Interviewer: The target is a bacterial CMP/dCMP-type deaminase domain-containing protein, with this sequence: MRLAISEAQVSRQEGNKGYGAILWFGGKVLAAAHDTAGTEKDPSLHAEVNAIRQACRILGDANLCGAVLVSTCEPCPMCSSLAVWANITTLVYGASIKETAAPGRERILVDSAEIIAQSPVQIEVVPGVLREDCLKFYM

The starting minibinder is: GPGRTYRQRAENLTDEEFDFWADLMAAVKELYAAKPADRERIFRRNLDALLKKFAGNKEFTDYARETLTLLLRQFNQ

This is the structural model for those sequences.
């Protein structure tokens, strides 16, 4: 989680919304990314999307089975669905969607677990990792 | 439960481990952002810095070399 928080800080410094994510695979960090949707003018470029795309490029494979996605905030429905399509084994997050929703930081109010429960894959969801540190960042 | 194992690992990174992953990911991003003409120079600079800084850790230096070399080859295809 410390690396994901570091990425979130860079996103804010660049003028984006301040989300960070890492992709853990085989005991190694395969990707570290942050939200770039504002600066790159592409609404799909959330931290999780950027991390998954980088990891797939390095592995040369769209299948990330065995990977752990670590995000400062609970993934939105788009990012949760991408984690499903990438066959990610474990999803770890700090702060929830509901905890980070505010005016100017609107969230789609659908839990990541709801998306995963409707999906063809089993993903272990691990909430609340360094939650207080993640929440301080968004307060 | 199984979620506790990942929390324990994520919280137990040493300062050297954190510094390595942060530095390697910064090198990867700089290579992605580089113009084609600058990629080999940026690759060599970042690899040399990682190899020097982490010289006492063969696992880290081997992985840095493998990762940055693989990425450079993907750009040249």
């Amino acid at each position: 989680m410390r690396l994901a928080i570091s990425e979130a800080q860079v996103s804010r410094q660049e003028g984006n919304k301040g989300y960070g994510a890492i992709l853990w695979f085989g005991g190694k960090v395969l990707a570290a990314a942050h939200d770039t949707a504002g600066t790159e003018k592409d609404p799909s470029l959330h931290a999780e999307v950027n991390a998954i795309r980088q990891a797939c490029r390095i592995l040369g494979d769209a299948n990330l089975c065995g990977a752990v996605l670590v995000s400062t905030c609970e993934p939105c429905p788009m990012c949760s669905s991408l984690a499903v399509w990438a066959n990610i084994t474990t999803l770890v997050y700090g702060a929830s969607i509901k905890e980070t929703a505010a005016p100017g930081r609107e969230r789609i109010l659908v839990d990541s677990a709801e998306i995963i429960a409707q999906s063809p894959v089993q993903i272990e969801v691990v909430p609340g990792v360094l939650r207080e540190d993640c929440l301080k960042f968004y307060m | 439960g199984p979620g506790r194992t990942y929390r324990q690992r994520a919280e137990n990174l040493t300062d050297e481990e954190f510094d390595f992953w942060a530095d390697l990911m910064a090198a990867v991003k700089e290579l992605y952002a580089a113009k084609p003409a600058d990629r080999e120079r940026i690759f060599r600079r970042n690899l040399d810095a990682l190899l020097k800084k982490f010289a006492g850790n063969k696992e880290f230096t081997d992985y840095a070399r493998e990762t940055l070399t693989l990425l450079l080859r993907q750009f040249n295809q």

Designer: All the structures and changes in binding discussed here are computed, not measured.

Interviewer: The first trial pairs E59M with Q74R. Should that be considered a gain-of-binding variant?

Designer: No, it is predicted to lose binding. In binder helix 4, Glu59 has no steady target contact, while Gln74 hydrogen-bonds to the backbone of target Arg57. The variant cannot be placed reliably, and neither substitution can be blamed alone. The start remains the incumbent, our best design so far.

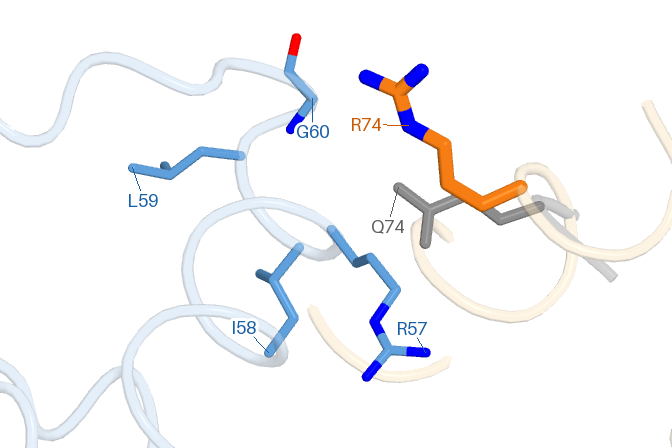
Q74R is shown near target Arg57, Ile58 and Leu59, with the old side chain gray, the new one orange and target residues blue. Only one of the repeated predictions is pictured each time, with dashes for its possible hydrogen bonds; the text follows the consensus of the predictions, so the two can differ.

Interviewer: Does the A22I variant hold on to the target more tightly?

Designer: Seemingly not; its predicted grip loosens. Ala22, in binder helix 2, just grazes target Leu3. Isoleucine yields no dependable pose, so I can only infer that a branched side chain is too bulky here.

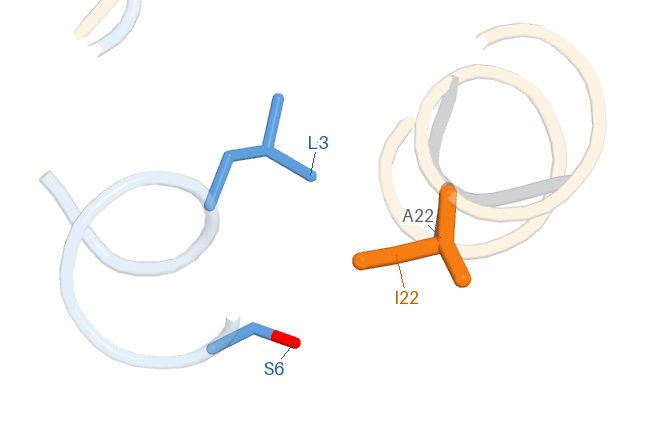
A22I is shown beside target Leu3 and Ser6.

Interviewer: Is binding enhanced by Y63G?

Designer: No, predicted binding is diminished. Tyr63, in binder helix 4, rests against target Lys28, and the variant has no trustworthy pose. Glycine removes the ring and may also destabilize the helix.

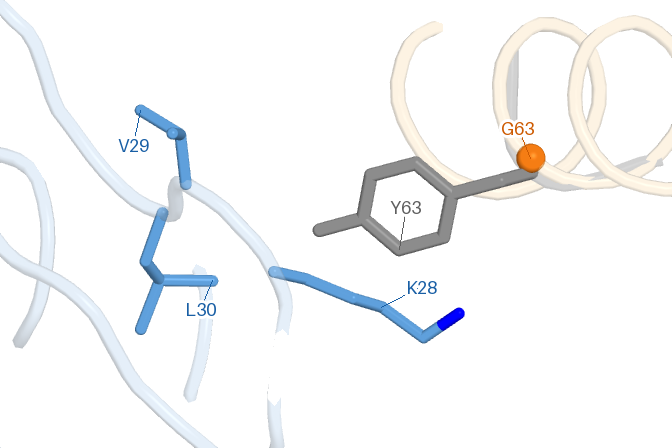
Y63G is overlaid on the incumbent's pose near target Lys28, Val29 and Leu30.

Interviewer: Weaker or stronger: the binder with E11M?

Designer: Weaker, by prediction. Glu11, in binder helix 1, only brushes target Leu130, yet with methionine the binder's placement becomes uncertain. So slight a contact doesn't explain the loss.

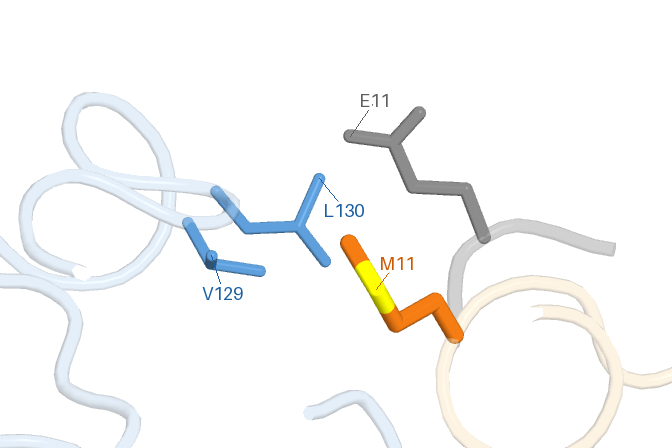
E11M is overlaid on the incumbent's pose near target Val129 and Leu130.

Interviewer: Does P2T with W21F count as a gain of binding?

Designer: No, the predicted effect is neutral, so the incumbent stays. Binder position 2, in a loop, makes no lasting contact either way. In helix 2, Phe21 lies against target Lys28 and Val29 as tryptophan does, suggesting that a smaller ring suffices. Elsewhere, binder Tyr63 gains a hydrogen bond to the target backbone while Gln74 loses one.

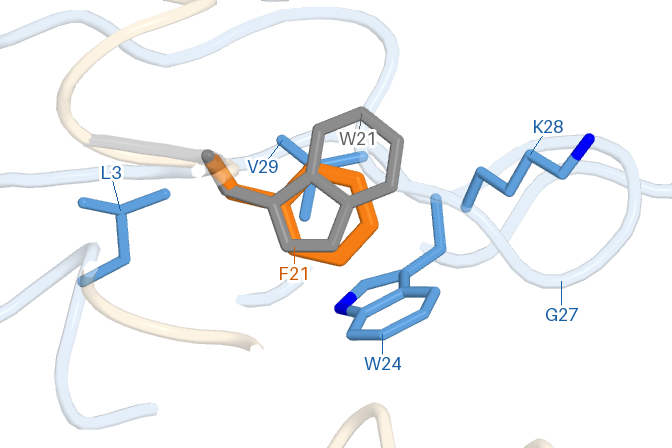
W21F is shown with target Trp24, Lys28 and Val29.

Interviewer: Does the binder hold on more tightly with Y63L and Q74M?

Designer: Seemingly not; its modelled grip loosens, and no reliable pose emerges. Binder helix 4 gives up both the ring against target Lys28 and the amide that bonds to the backbone of target Arg57. Either loss could matter.

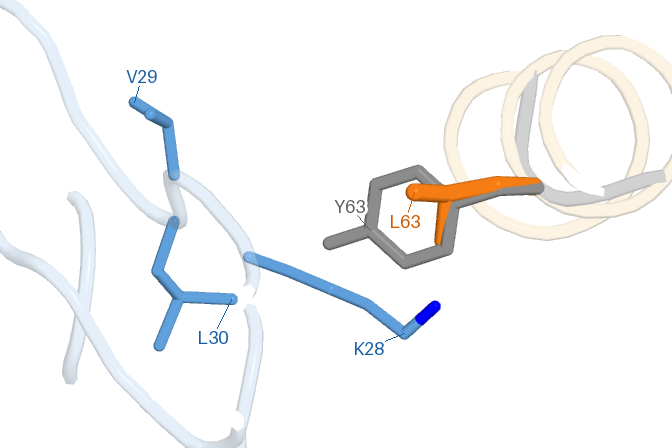
Y63L is overlaid on the incumbent's pose beside target Lys28, Val29 and Leu30.

Interviewer: Does A10I enhance binding to the target?

Designer: Yes, predicted binding is enhanced, and this becomes the incumbent. Ala10, in binder helix 1, hardly reaches target Met1. Ile10 makes a backbone-to-backbone hydrogen bond with it and nestles against target Trp24, Val68 and Val70. The larger side chain probably fills a hydrophobic patch that alanine leaves open, although binder Arg7 loses contact with target Val126.

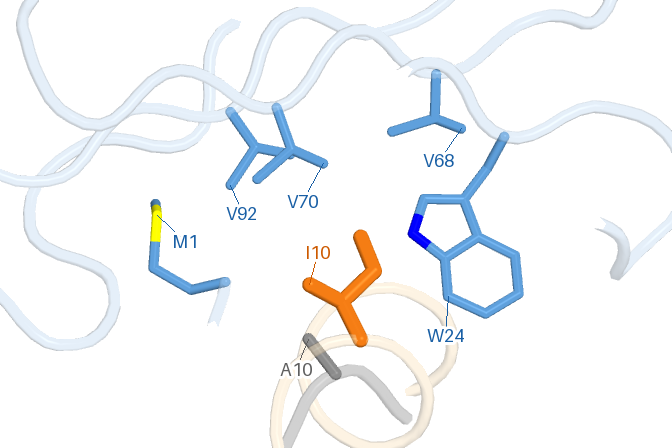
A10I is shown among target Met1, Trp24, Val68 and Val70.

Interviewer: Is the binder weaker or stronger with W21Y?

Designer: Much stronger in the prediction, so W21Y joins A10I in the incumbent. Binder Tyr21 keeps the same target partners, Lys28 and Val29. Elsewhere, binder Arg9 gains packing against target Trp24 and a hydrogen bond to the backbone of target Gly27, and binder Glu11 pairs backbones with target Met1. Binder Lys29 and Gln74 lose their bonds to the target backbone. Tyrosine may let helix 1 settle better, but its own contacts don't explain why it helps when phenylalanine, tried in a different background, does not.

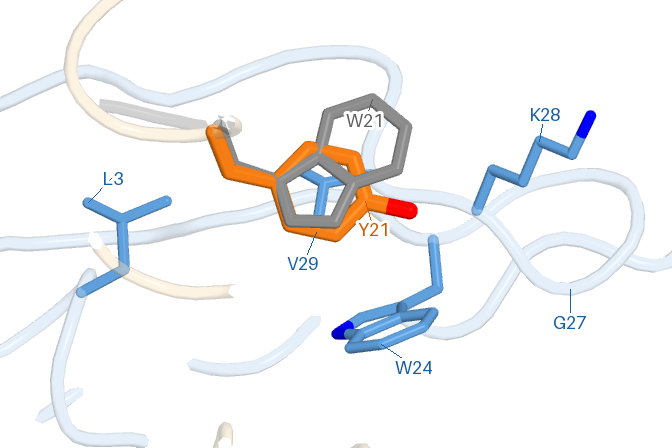
W21Y is shown with target Trp24, Gly27, Lys28 and Val29.

Interviewer: Should A22G be considered a gain-of-binding variant?

Designer: No, it is computed to be neutral, and alanine stays. Either residue at binder position 22 only skims target Leu3. Together with the isoleucine result, that suggests the position mainly needs to be small.

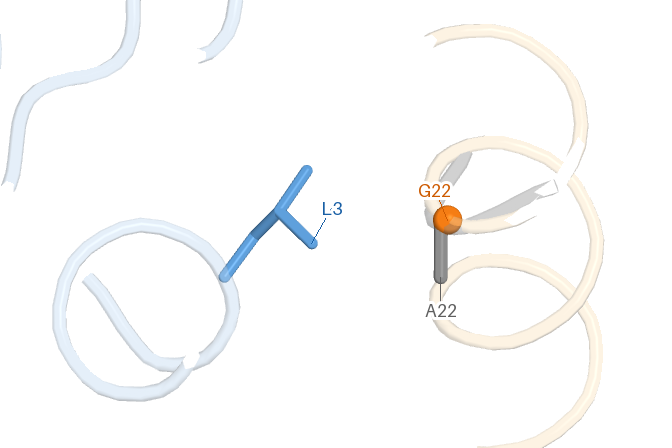
A22G is shown beside target Leu3.

Interviewer: Does T14K give a tighter hold?

Designer: Seemingly not; the predicted grip stays similar, so threonine remains. This binder loop position makes only glancing contact with target Arg2, before and after. Binder Arg7 loses a salt bridge to target Glu124, with no evident net cost.

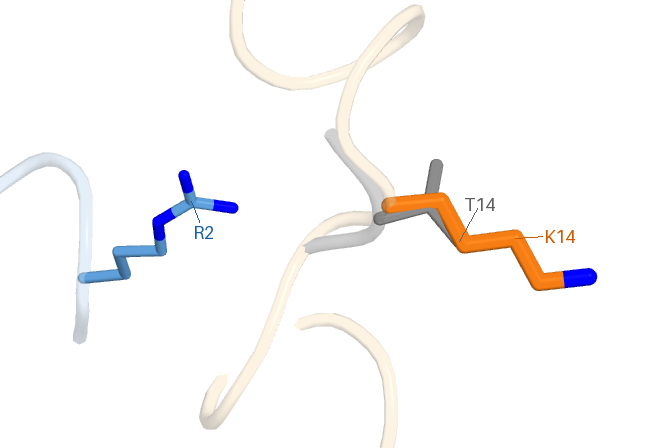
T14K is shown beside target Arg2.

Interviewer: Is binding enhanced by the Y63N variant?

Designer: No, it is predicted to diminish. In this incumbent, binder Tyr63 lies against target Lys28 and Val29 and hydrogen-bonds to the latter's backbone. Asparagine keeps only the Lys28 contact, probably because it is too short. A new salt bridge from binder Glu66 to target Lys28 apparently cannot compensate.

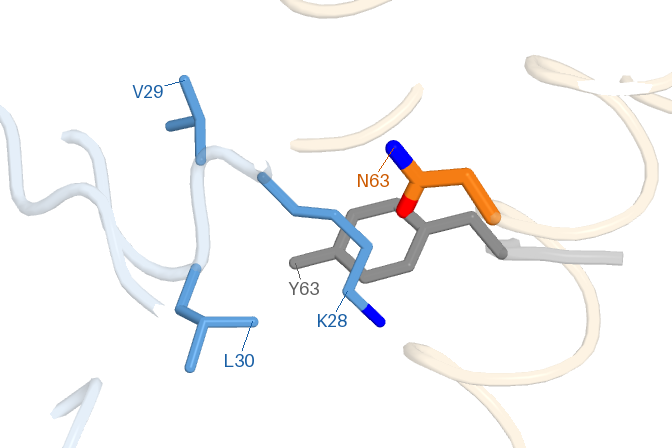
Y63N is shown with target Lys28, Val29 and Leu30.

Interviewer: Weaker or stronger: the binder with T67V?

Designer: Neither, by prediction, and the incumbent stands. In binder helix 4, threonine and the similarly shaped valine both lean on target Ile58, so the hydroxyl seems dispensable.

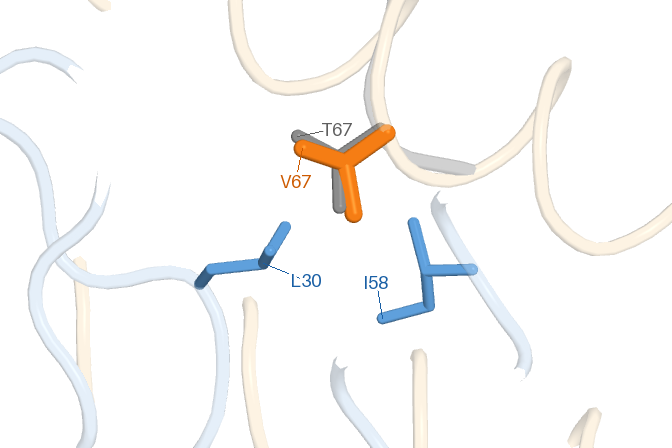
T67V is shown near target Leu30 and Ile58.

Interviewer: Is E11I with A22I a gain-of-binding variant?

Designer: No, it shows a large predicted loss. Binder Glu11 now pairs backbones with target Met1 and touches target Val129, while binder Ala22 grazes target Leu3. The variant has no credible pose. A22I is unfavorable alone in an earlier trial, but the two shares can't be separated here.

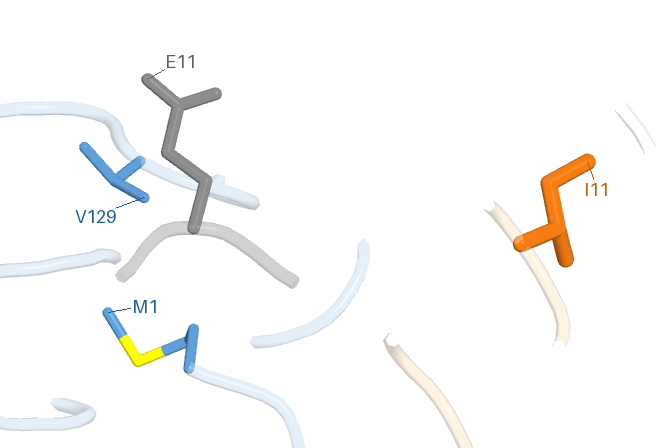
E11I is overlaid on the incumbent's pose near target Met1 and Val129.

Interviewer: Does the L70S variant hold the target more tightly?

Designer: Seemingly not; its modelled grip is similar, and leucine stays. In binder helix 4, a faint contact with target Ile58 gives way to a hydrogen bond to that residue's backbone. Such a bond may do little more than replace one to water.

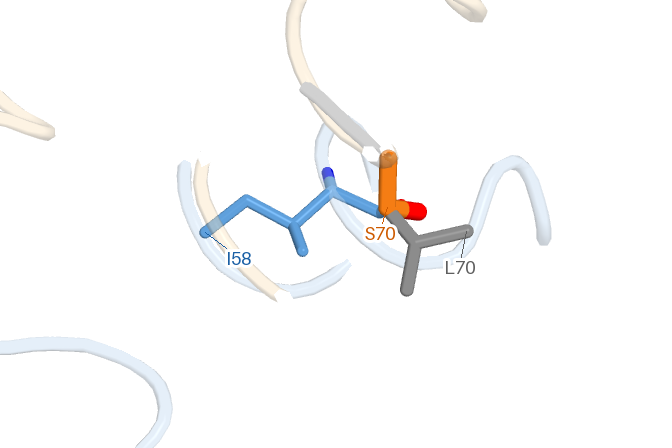
L70S is shown beside target Ile58.

Interviewer: Is binding enhanced by Y6E together with Y32M?

Designer: Yes, predicted binding is enhanced, and both enter the incumbent. In binder helix 1, Tyr6 contacts target Trp24, Gly27 and Val68; Glu6 keeps only Trp24 but adds a hydrogen bond to it, plausibly through the indole NH. In binder helix 2, Tyr32 rests on target Arg57, while the flexible Met32 also reaches target Gln54. Binder Val28 gains contact with target Ile58, and binder Lys29 regains its bond to the backbone of target Ala32. Neither substitution is tested alone, so the credit belongs to the pair.

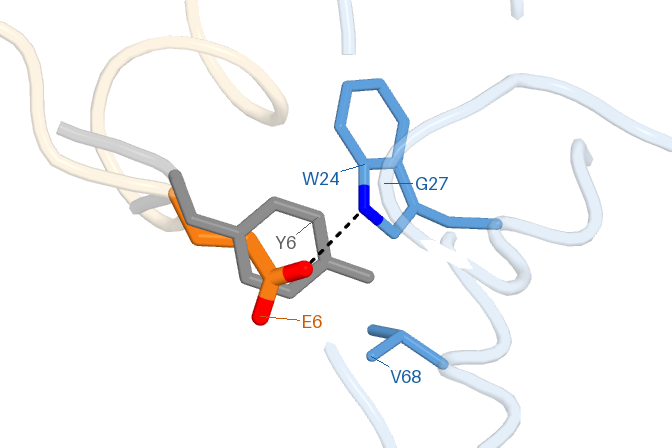
Y6E is shown with target Trp24, Gly27 and Val68.

Interviewer: Weaker or stronger with D15P and K29L?

Designer: Far weaker, as predicted by the modelling, with no dependable pose. In binder helix 2, Asp15 forms a salt bridge with target Arg2, and Lys29 forms one with target Glu7 besides its backbone contact. The substitutions remove both charges, and proline also constrains the backbone. The lost bridges are a likely cause, though their separate importance is unknown.

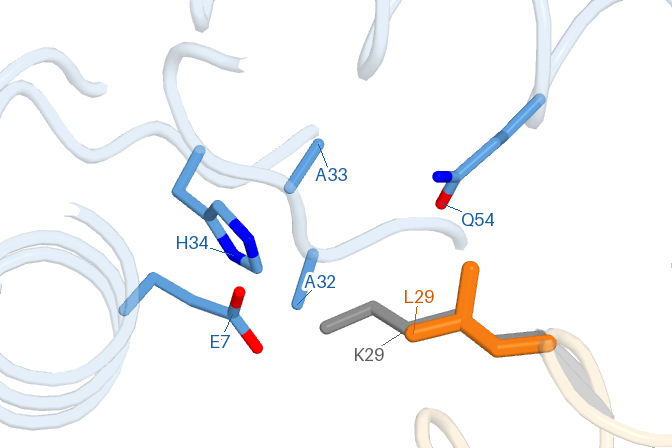
K29L is overlaid on the incumbent's pose near target Glu7, Ala32 and His34.

Interviewer: Should L13Y be considered a gain-of-binding variant?

Designer: No, it is expected to lose binding. Leu13, in a binder loop, touches target Trp24 and hydrogen-bonds through its backbone to target Arg2. Tyrosine keeps both and adds target Leu3 and Val29, but binder Glu11 loses its backbone bond to target Met1. The bigger ring may displace the neighboring backbone, outweighing the extra packing.

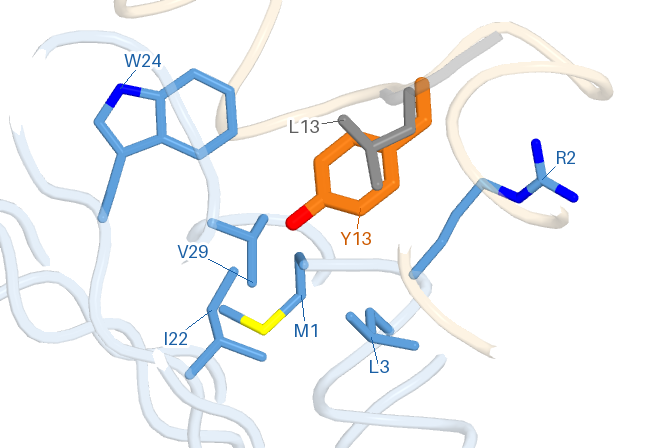
L13Y is shown among target Met1, Arg2, Leu3, Trp24 and Val29.

Interviewer: Does the F18Y variant hold on more tightly?

Designer: Seemingly not; its predicted grip stays similar, so phenylalanine remains. Either ring in binder helix 2 lies against target Arg2, Leu3 and Ser6. Tyrosine adds a hydrogen bond to that serine, perhaps offset by the cost of shedding water.

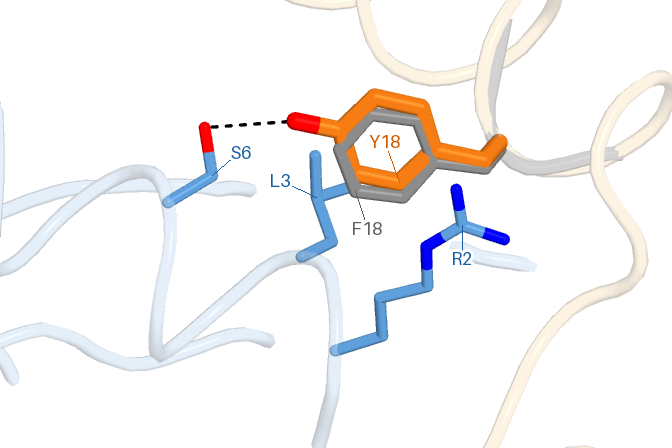
F18Y is shown with target Arg2, Leu3 and Ser6.

Interviewer: Which design ranks highest overall?

Designer: The one carrying Y6E, A10I, W21Y and Y32M, which is predicted to bind far better than the start and has a confidently modelled interface. Its sequence is: GPGRTERQRIENLTDEEFDFYADLMAAVKELMAAKPADRERIFRRNLDALLKKFAGNKEFTDYARETLTLLLRQFNQ

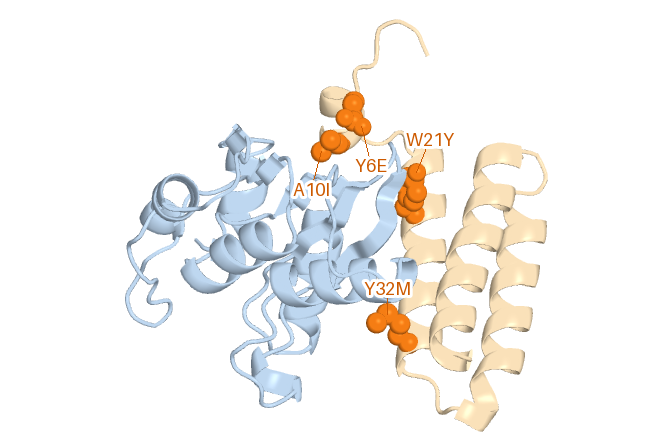
The whole complex is shown with the target pale blue, the binder pale orange and the side chains that differ from the start as orange spheres.

Interviewer: What does this target want from a binder?

Designer: The predictions favor a hydrophobic side chain such as isoleucine at binder position 10, against target Trp24 and Val68, and tyrosines at binder positions 21 and 63, against target Lys28 and Val29. They also favor binder Glu6 and Met32 taken together, and keeping the charges on binder Asp15 and Lys29, opposite target Arg2 and Glu7.

Around those, binder Ile10, Glu11 and Leu13 use their backbones to hydrogen-bond to the target's first two residues, and binder position 18 accepts phenylalanine or tyrosine. Binder Met25 covers target Val29 through Ala32, though no trial tests it, and binder Val28, Thr67 and Leu71 gather around target Ile58.

The predictions disfavor bulk at binder position 22, tyrosine at 13, a hydrophobic replacement at 11 and a smaller residue at 63. Extra hydrogen bonds from binder positions 18 or 70 bring no predicted gain, so an added contact is not by itself a reason to keep a substitution.